How does a small helical protein grip a surface where aromatic rings, hydroxyl groups and charges of both signs lie side by side? The rings invite packing, but any polar group that gets covered loses its water and needs another partner. This is the problem posed by our target, an NlpC/P60 domain-containing protein from the Terrabacteria group.

Target sequence: MEVQAAPTYDAAADAEPVVSESVAYEGGSDTVSRAYACLGAPYVWGGVGPNGYDCSGLVSYCLTGQHTRLGTTYTFMGWPQVSDPQPGDVCVNWSHTGIYIGGGQMIHAADYGTGVIIGPVQSGMIIVRY

Starting binder, 65 residues in three helices: DPNTLMMLLIKILEIVVKEYGEEAGKIFLEIAKKIIRKKMGKSKYLDNMLDNIDFAYEDAVKKYQ

Predicted complex (target, then binder):
């Protein structure tokens, strides 16, 4: 199928918007870019990347750009809930979390064996902003 | 219901740490982990819920002790 030619984020992502619209700060464009880059990574208990993630470790990396744990779902449940979700916001309930990418979908470290995938925002989740 | 269970356990843990200190909180933390394991069994969310309760304990100790 058509795997986008390993889009090196600095060249491919920046190149297609020939114009300098670089500040797409709304909705955490860096967060979303990092989330897409993690697709296919394995689910690893305690993982914050680069070699694997658990659900909150993935979110931690995507939000900060650092392979450190910003928090767990407990942490994220305490953040401001938004009424108008944007890509880059965090989908969370007490047991799971992912990065909202629009259209009712999120990128999340779903389960052992499955790893990081795109899937629907799950029932009972709220959407919060870091 | 797993999400309700977690919310209740975290709330109780915070009260125990606040009112009775970190040693009492640690005892409740271990009880809470046993409850989580029993109720969640082999759920794919088990590991995350165990992490959450640990994090809540550390946060409560920081806040109240």
């Amino acid at each position: 199928m058509e795997v986008q030619a390993a889009p090196t984020y600095d060249a491919a992502a920046d190149a297609e918007p020939v114009v300098s619209e670089s500040v797409a700060y709304e909705g955490g464009s860096d967060t979303v870019s990092r989330a897409y880059a993690c697709l296919g990574a394995p689910y690893v208990w305690g993982g914050v990347g680069p070699n694997g993630y658990d659900c909150s470790g993935l979110v931690s990396y995507c939000l900060t750009g650092q392979h450190t744990r910003l928090g767990t779902t407990y942490t994220f449940m305490g953040w401001p809930q938004v009424s108008d979700p944007q890509p880059g916001d965090v989908c969370v309930n007490w047991s799971h979390t992912g990065i909202y990418i629009g259209g009712g979908q999120m990128i999340h470290a779903a389960d052992y064996g499955t790893g990081v995938i795109i899937g629907p925002v799950q029932s009972g989740m709220i959407i919060v902003r870091y | 219901d797993p999400n309700t269970l977690m919310m209740l356990l975290i709330k109780i843990l915070e009260i125990v740490v606040k009112e009775y200190g970190e040693e009492a909180g640690k005892i409740f933390l271990e009880i809470a982990k046993k409850i989580i394991r029993k109720k969640m069994g082999k759920s794919k969310y088990l590991d995350n819920m165990l992490d959450n309760i640990d994090f809540a304990y550390e946060d409560a100790v920081k806040k109240y002790q």

Every structure and binding verdict here comes from calculation, with no experiment behind it. Each candidate makes its swaps in the parent, the best binder so far.

## Candidate 1

Problem: What happens if we change glutamate 14 to lysine in helix 1 and asparagine 48 to aspartate in helix 3?

Solution: The pair is predicted to bind worse, so we keep the parent. Both swaps alter charge, but neither binder is placed reliably on the target, leaving no contacts to explain the loss.

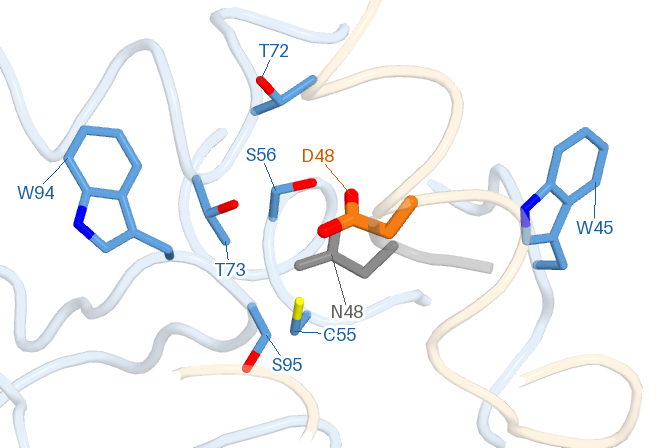
Asparagine 48 to aspartate near target Trp45, Thr73 and Trp94, with the old side chain gray, the new one orange and target residues blue. Here and below, any dashes link polar atoms that lie close in one sampled model; some don't hold up in repeat predictions, and the text doesn't count them.

## Candidate 2

Problem: How do lysine 44 to arginine and asparagine 52 to phenylalanine fare, both in helix 3?

Solution: The calculation disfavors them, and the parent stays. One swap keeps a positive charge while the other trades an amide for a ring. With no dependable complex before or after, the cause remains open.

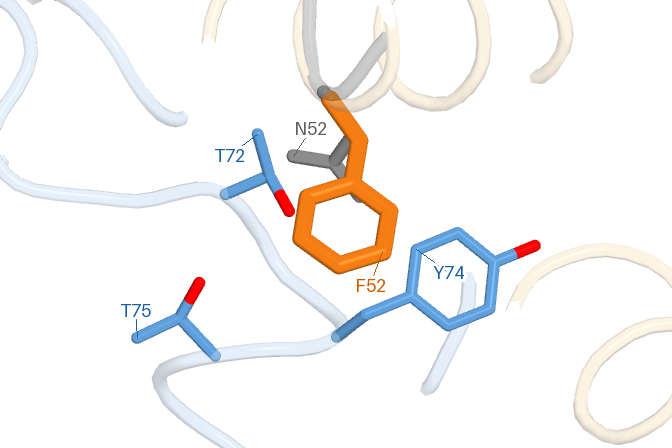
Asparagine 52 to phenylalanine near target Thr72, Tyr74 and Thr75, with the old binder overlaid on the new pose.

## Candidate 3

Problem: What about asparagine 3 to aspartate in helix 1, with lysine 34 to glutamate in helix 2?

Solution: They are predicted to be harmless but no real help, and are not kept. Unlike the parent, this candidate has a definite placement: binder Asp3 rests against target Trp94, while binder Glu34 finds no lasting partner. Those contacts do not explain the lack of gain.

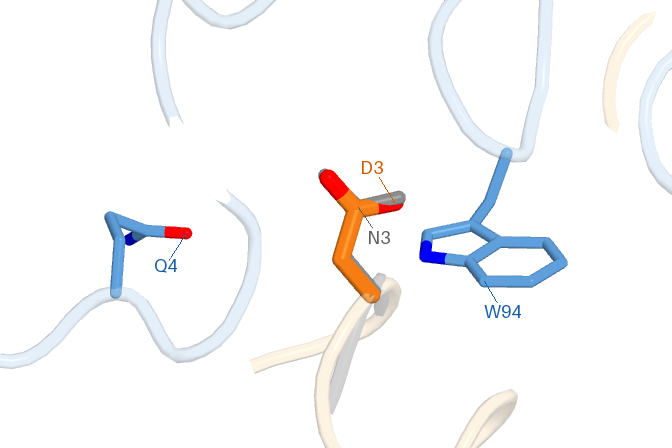
Asparagine 3 to aspartate near target Gln4 and Trp94, with the old binder overlaid on the new pose.

## Candidate 4

Problem: In helix 3, what follows from tyrosine 45 to arginine and aspartate 59 to glutamate?

Solution: Predicted binding is far better, and this becomes the parent. The previously unplaced binder now docks with its Arg45 hydrogen-bonded to target Ser95, while its Glu59 makes no steady contact. Arginine's long reach and hydrogen-bond donors plausibly suit that loop serine, but we cannot divide the credit between the swaps.

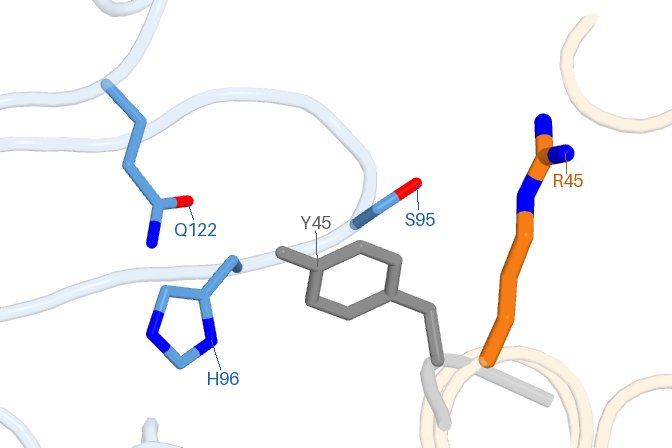
Tyrosine 45 to arginine beside target Ser95, His96 and Gln122.

## Candidate 5

Problem: What does glutamate 14 to proline do in helix 1?

Solution: It is predicted to be very harmful and is dropped. Binder Glu14 has no stable contact with the target, yet replacing it leaves the docking uncertain. Proline lacks a backbone amide hydrogen, so it probably disturbs the helix itself.

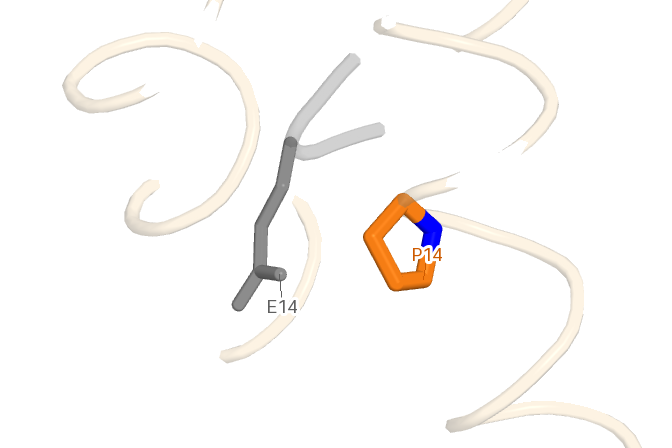
Glutamate 14 to proline, with no target residue near enough to draw.

## Candidate 6

Problem: How does the binder respond to aspartate 47 to proline and aspartate 51 to glutamate in helix 3?

Solution: It is predicted to bind far worse, so the parent stands. The parent's Asp47 and Asp51 both lie against target Trp45 and hydrogen-bond with it, the former through a backbone bond. Asp47 also bonds to target Tyr112. The candidate has no reliable placement. Proline may distort the helix, but the pairing hides what glutamate does alone.

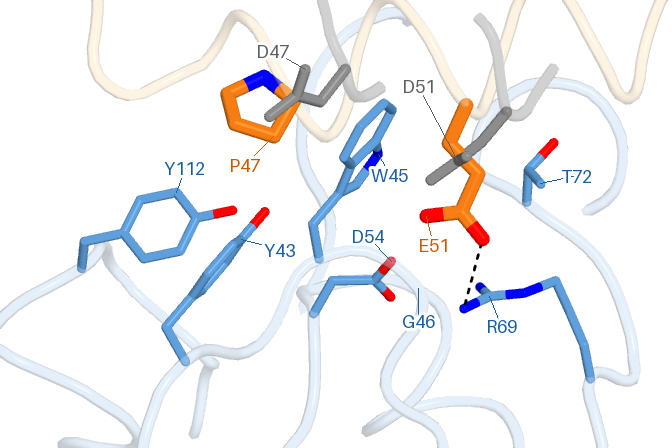
Aspartate 47 to proline and aspartate 51 to glutamate among target Trp45, Asp54, Arg69 and Tyr112.

## Candidate 7

Problem: What do you expect from methionine 6 to phenylalanine in helix 1 and aspartate 47 to tryptophan in helix 3?

Solution: The calculation strongly disfavors them, and neither is kept. Binder Met6 only grazes target Tyr74 and Trp94, whereas binder Asp47 bonds to target Trp45 and Tyr112. With the rings installed, no clear complex emerges. Crowding or the loss of aspartate's carboxylate could be responsible.

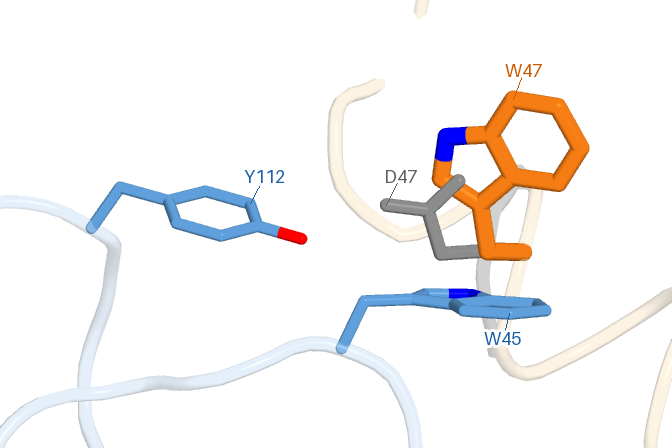
Aspartate 47 to tryptophan beside target Trp45 and Tyr112.

## Candidate 8

Problem: Suppose we change serine 43 to aspartate in a loop and aspartate 51 to asparagine in helix 3. What then?

Solution: Predicted binding falls sharply, and the parent remains. Binder Ser43 has no regular partner, and binder Asp51 sits near the like charge of target Asp54. Neutralizing position 51 should ease that repulsion, yet the binder loses its defined position. A disturbed bond to target Trp45 or the new loop charge might outweigh the relief.

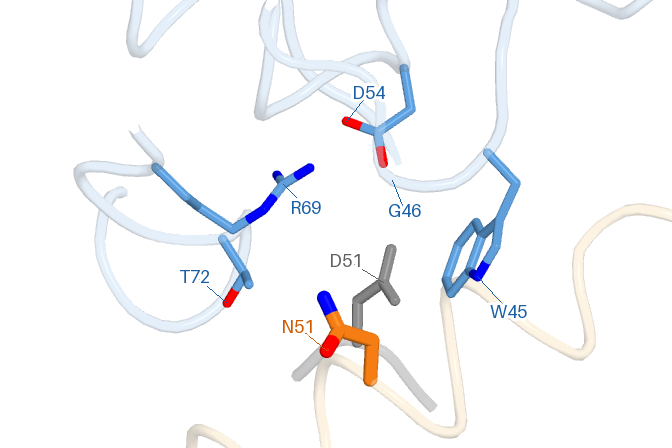
Aspartate 51 to asparagine near target Trp45, Asp54 and Arg69.

## Candidate 9

Problem: Where do asparagine 3 to isoleucine in helix 1 and asparagine 52 to threonine in helix 3 take us?

Solution: To far worse predicted binding, so we discard them. In the parent, Asn3 leans on target Trp94. Binder Asn52 hydrogen-bonds to target Thr72 and Thr73 and to the backbone of Thr73 and Tyr74, while packing against Tyr74. The new docking is unresolved. Short, branched threonine probably cannot reproduce that network, though isoleucine may share the blame.

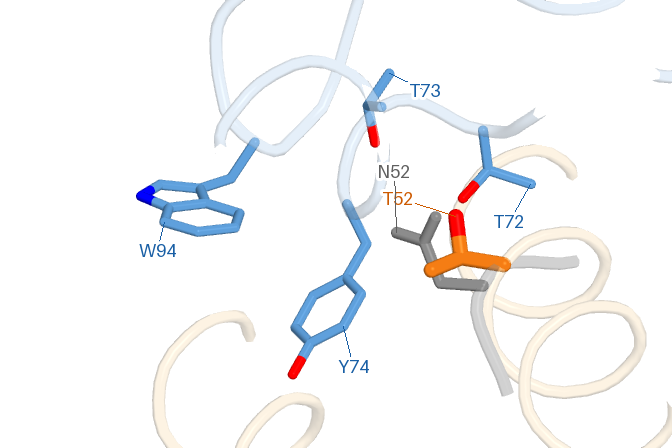
Asparagine 52 to threonine beside target Thr72, Thr73, Tyr74 and Trp94.

## Candidate 10

Problem: What is the effect of asparagine 48 to glutamine in helix 3?

Solution: The swap is heavily disfavored by the calculation and is set aside. Binder Asn48 hydrogen-bonds to target Thr73 and the Trp94 backbone, and nestles against Ser95. Glutamine offers the same amide one carbon farther out, yet gives no trustworthy complex. This suggests that exact reach matters here.

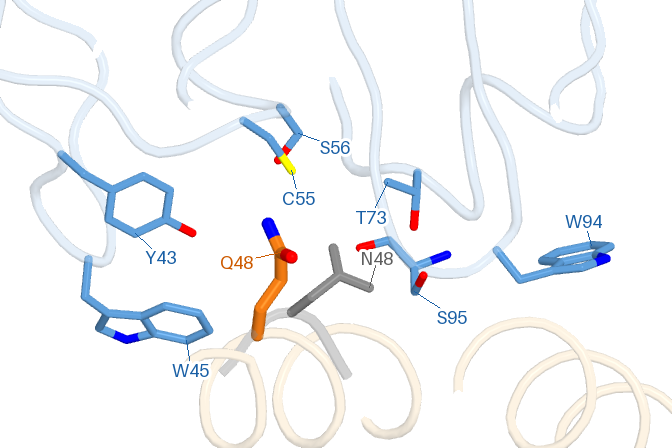
Asparagine 48 to glutamine among target Cys55, Thr73, Trp94 and Ser95.

## Candidate 11

Problem: And isoleucine 10 to tryptophan, in helix 1?

Solution: This is predicted to do great harm, so the parent is retained. Binder Ile10 packs against target Tyr74, but with tryptophan the placement becomes doubtful. Both side chains are hydrophobic, so the likely trouble is the indole's size and shape.

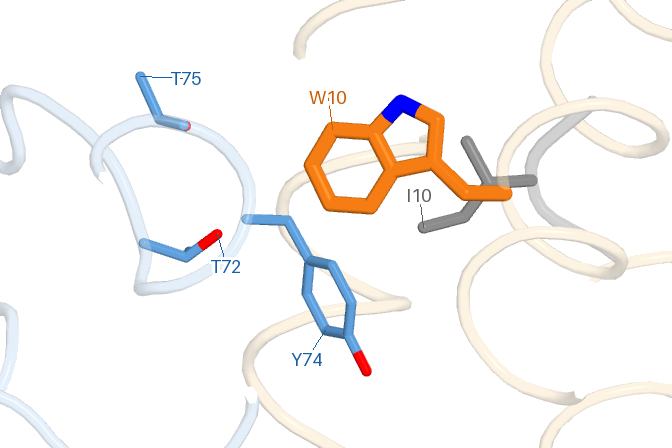
Isoleucine 10 to tryptophan near target Thr72, Tyr74 and Thr75.

## Candidate 12

Problem: How do arginine 45 to lysine and asparagine 48 to methionine, both in helix 3, compare with the parent?

Solution: The candidate is predicted to bind worse and is not adopted. Binder Lys45 touches target Ser95 without arginine's hydrogen bond. Binder Met48 meets target Cys55 but gives up asparagine's bonds to target Thr73 and Trp94. Packing apparently does not repay the lost polar contacts.

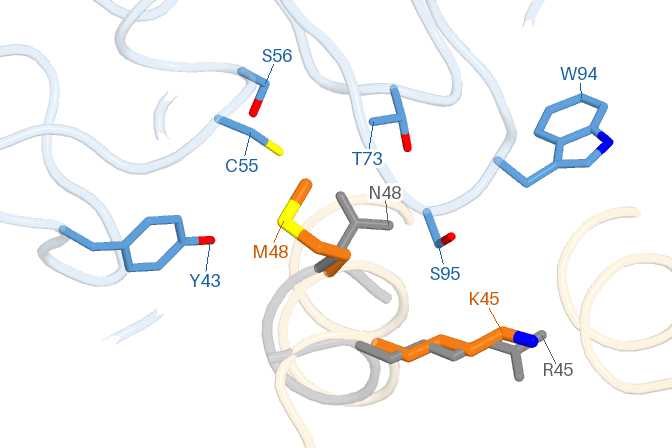
Asparagine 48 to methionine and arginine 45 to lysine near target Cys55, Thr73, Trp94 and Ser95.

## Candidate 13

Problem: What does asparagine 3 to aspartate do alone, at the start of helix 1?

Solution: It is predicted to be helpful, giving a new parent. Both side chains rest on target Trp94. Elsewhere, binder Arg45 gains packing against target Ser95, and binder Phe55 loses its contact with target Leu70. These shifts do not clearly explain the gain. A negative charge often stabilizes a helix's first turn, which may apply here, while the extra swap and different parent may mask it in candidate 3.

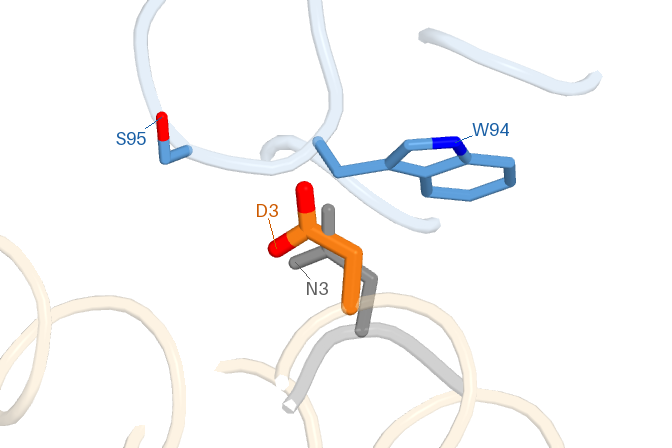
Asparagine 3 to aspartate beside target Trp94 and Ser95.

## Candidate 14

Problem: What comes of leucine 50 to lysine and aspartate 51 to glycine in helix 3?

Solution: Modelled binding is much worse, and we keep the parent. Its Leu50 and Asp51 both cover target Trp45, with Asp51 adding a hydrogen bond. The candidate cannot be placed with confidence. Lysine brings charge to a hydrophobic contact, and glycine removes a side chain and loosens helices, so either could hurt.

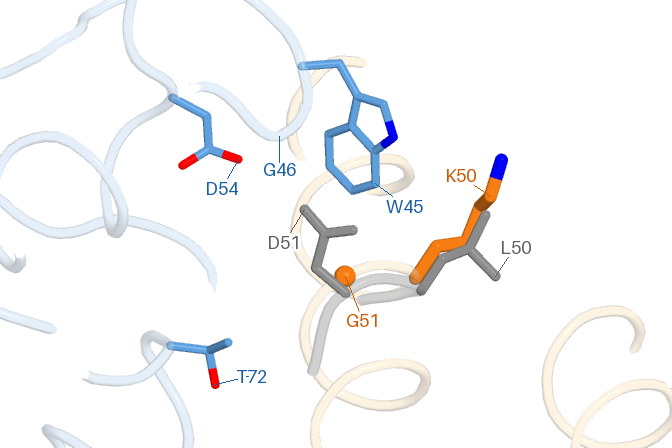
Leucine 50 to lysine and aspartate 51 to glycine near target Trp45, Gly46 and Asp54.

## Candidate 15

Problem: In the same helix, what about arginine 45 to glutamate and leucine 50 to tyrosine?

Solution: The calculation disfavors this pair by a wide margin, leaving the parent unchanged. Binder Glu45 loses arginine's contact with target Ser95. Binder Tyr50 lies on target Trp45 as leucine does, and binder Phe55 regains target Leu70. The charge reversal is a reasonable suspect, although tyrosine's effect is not isolated.

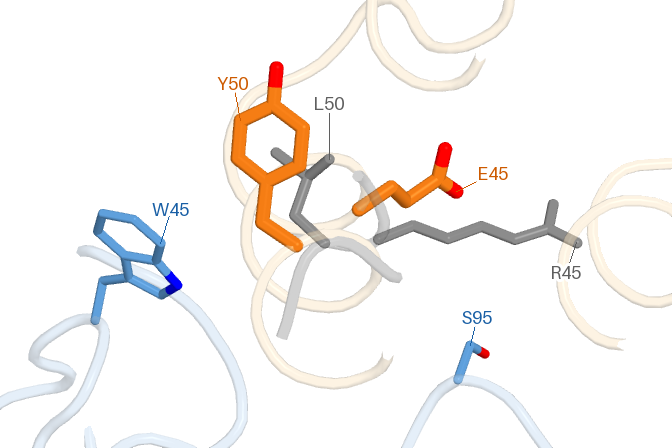
Arginine 45 to glutamate and leucine 50 to tyrosine with target Trp45 and Ser95.

## Candidate 16

Problem: What results from glutamate 14 to glutamine in helix 1 and aspartate 51 to glutamate in helix 3?

Solution: The pair is favored by the calculation and carried forward. Binder position 14 only brushes target Tyr74 before and after. Binder Glu51 trades aspartate's contacts with target Trp45 for a hydrogen bond to target Ser56, plus packing and a salt bridge with Arg69, though it stays near Asp54. Binder Phe55 recovers target Leu70, while binder Arg45 stops packing against target Ser95.

The longer acid plausibly helps by reaching a positive partner, but neither swap is tested alone. Its presence here suggests that proline is the trouble in candidate 6.

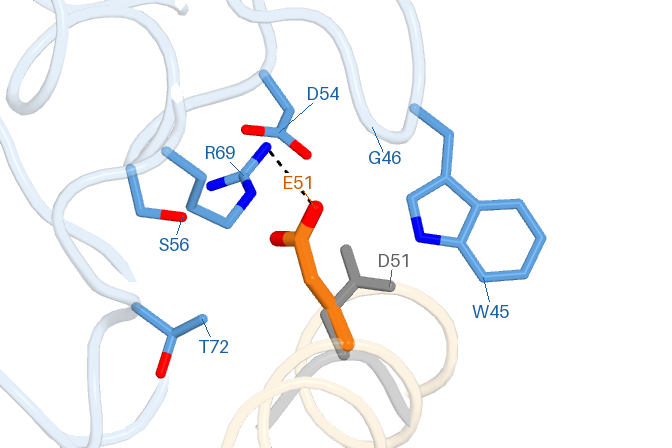
Aspartate 51 to glutamate among target Trp45, Asp54, Ser56 and Arg69.

## What the target asks of a binder

Candidate 16 is the best overall and is predicted to bind far better than the start. It carries the new residues Asp3, Gln14, Arg45, Glu51 and Glu59.

Final sequence: DPDTLMMLLIKILQIVVKEYGEEAGKIFLEIAKKIIRKKMGKSKRLDNMLENIDFAYEEAVKKYQ

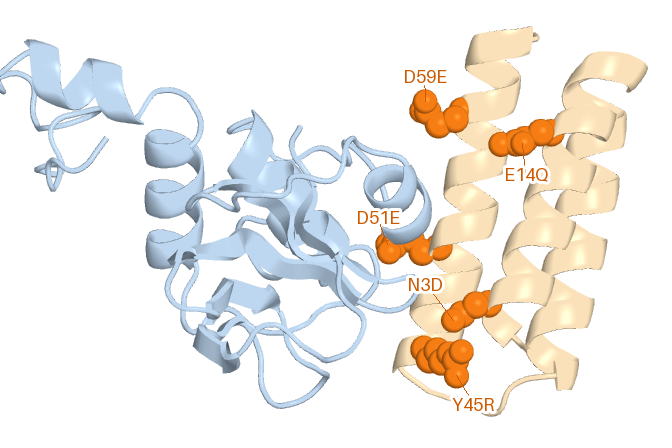
The final complex, with the target pale blue, the binder pale orange and side chains that differ from the start as orange spheres.

The predictions favor a precisely sized polar face on binder helix 3. Short amides at 48 and 52 bond around target Thr73, Asp47 engages target Trp45 and Tyr112, and a long acid at 51 reaches target Ser56 and Arg69. Binder Lys44 bonds to target His96 and lies along Tyr43, Asp111 and Tyr112. Binder Arg45 is favored together with Glu59, though the final contacts do not show why.

Around this face, the favored binder supplies hydrophobic cover: Leu50 on target Trp45, Phe55 along target Arg69 through Thr72, Ile10 on target Tyr74, and Met7 on target Tyr74 and Trp94. Aspartate is preferred to asparagine at binder position 3, also beside Trp94.

The predictions argue against proline within the helices, a bulky ring at 10 and a longer side chain at 48. More tentatively, since the evidence comes from paired swaps, they discourage replacing Asp47 or Asn52, removing the acid at 51, or reversing the charge at 45.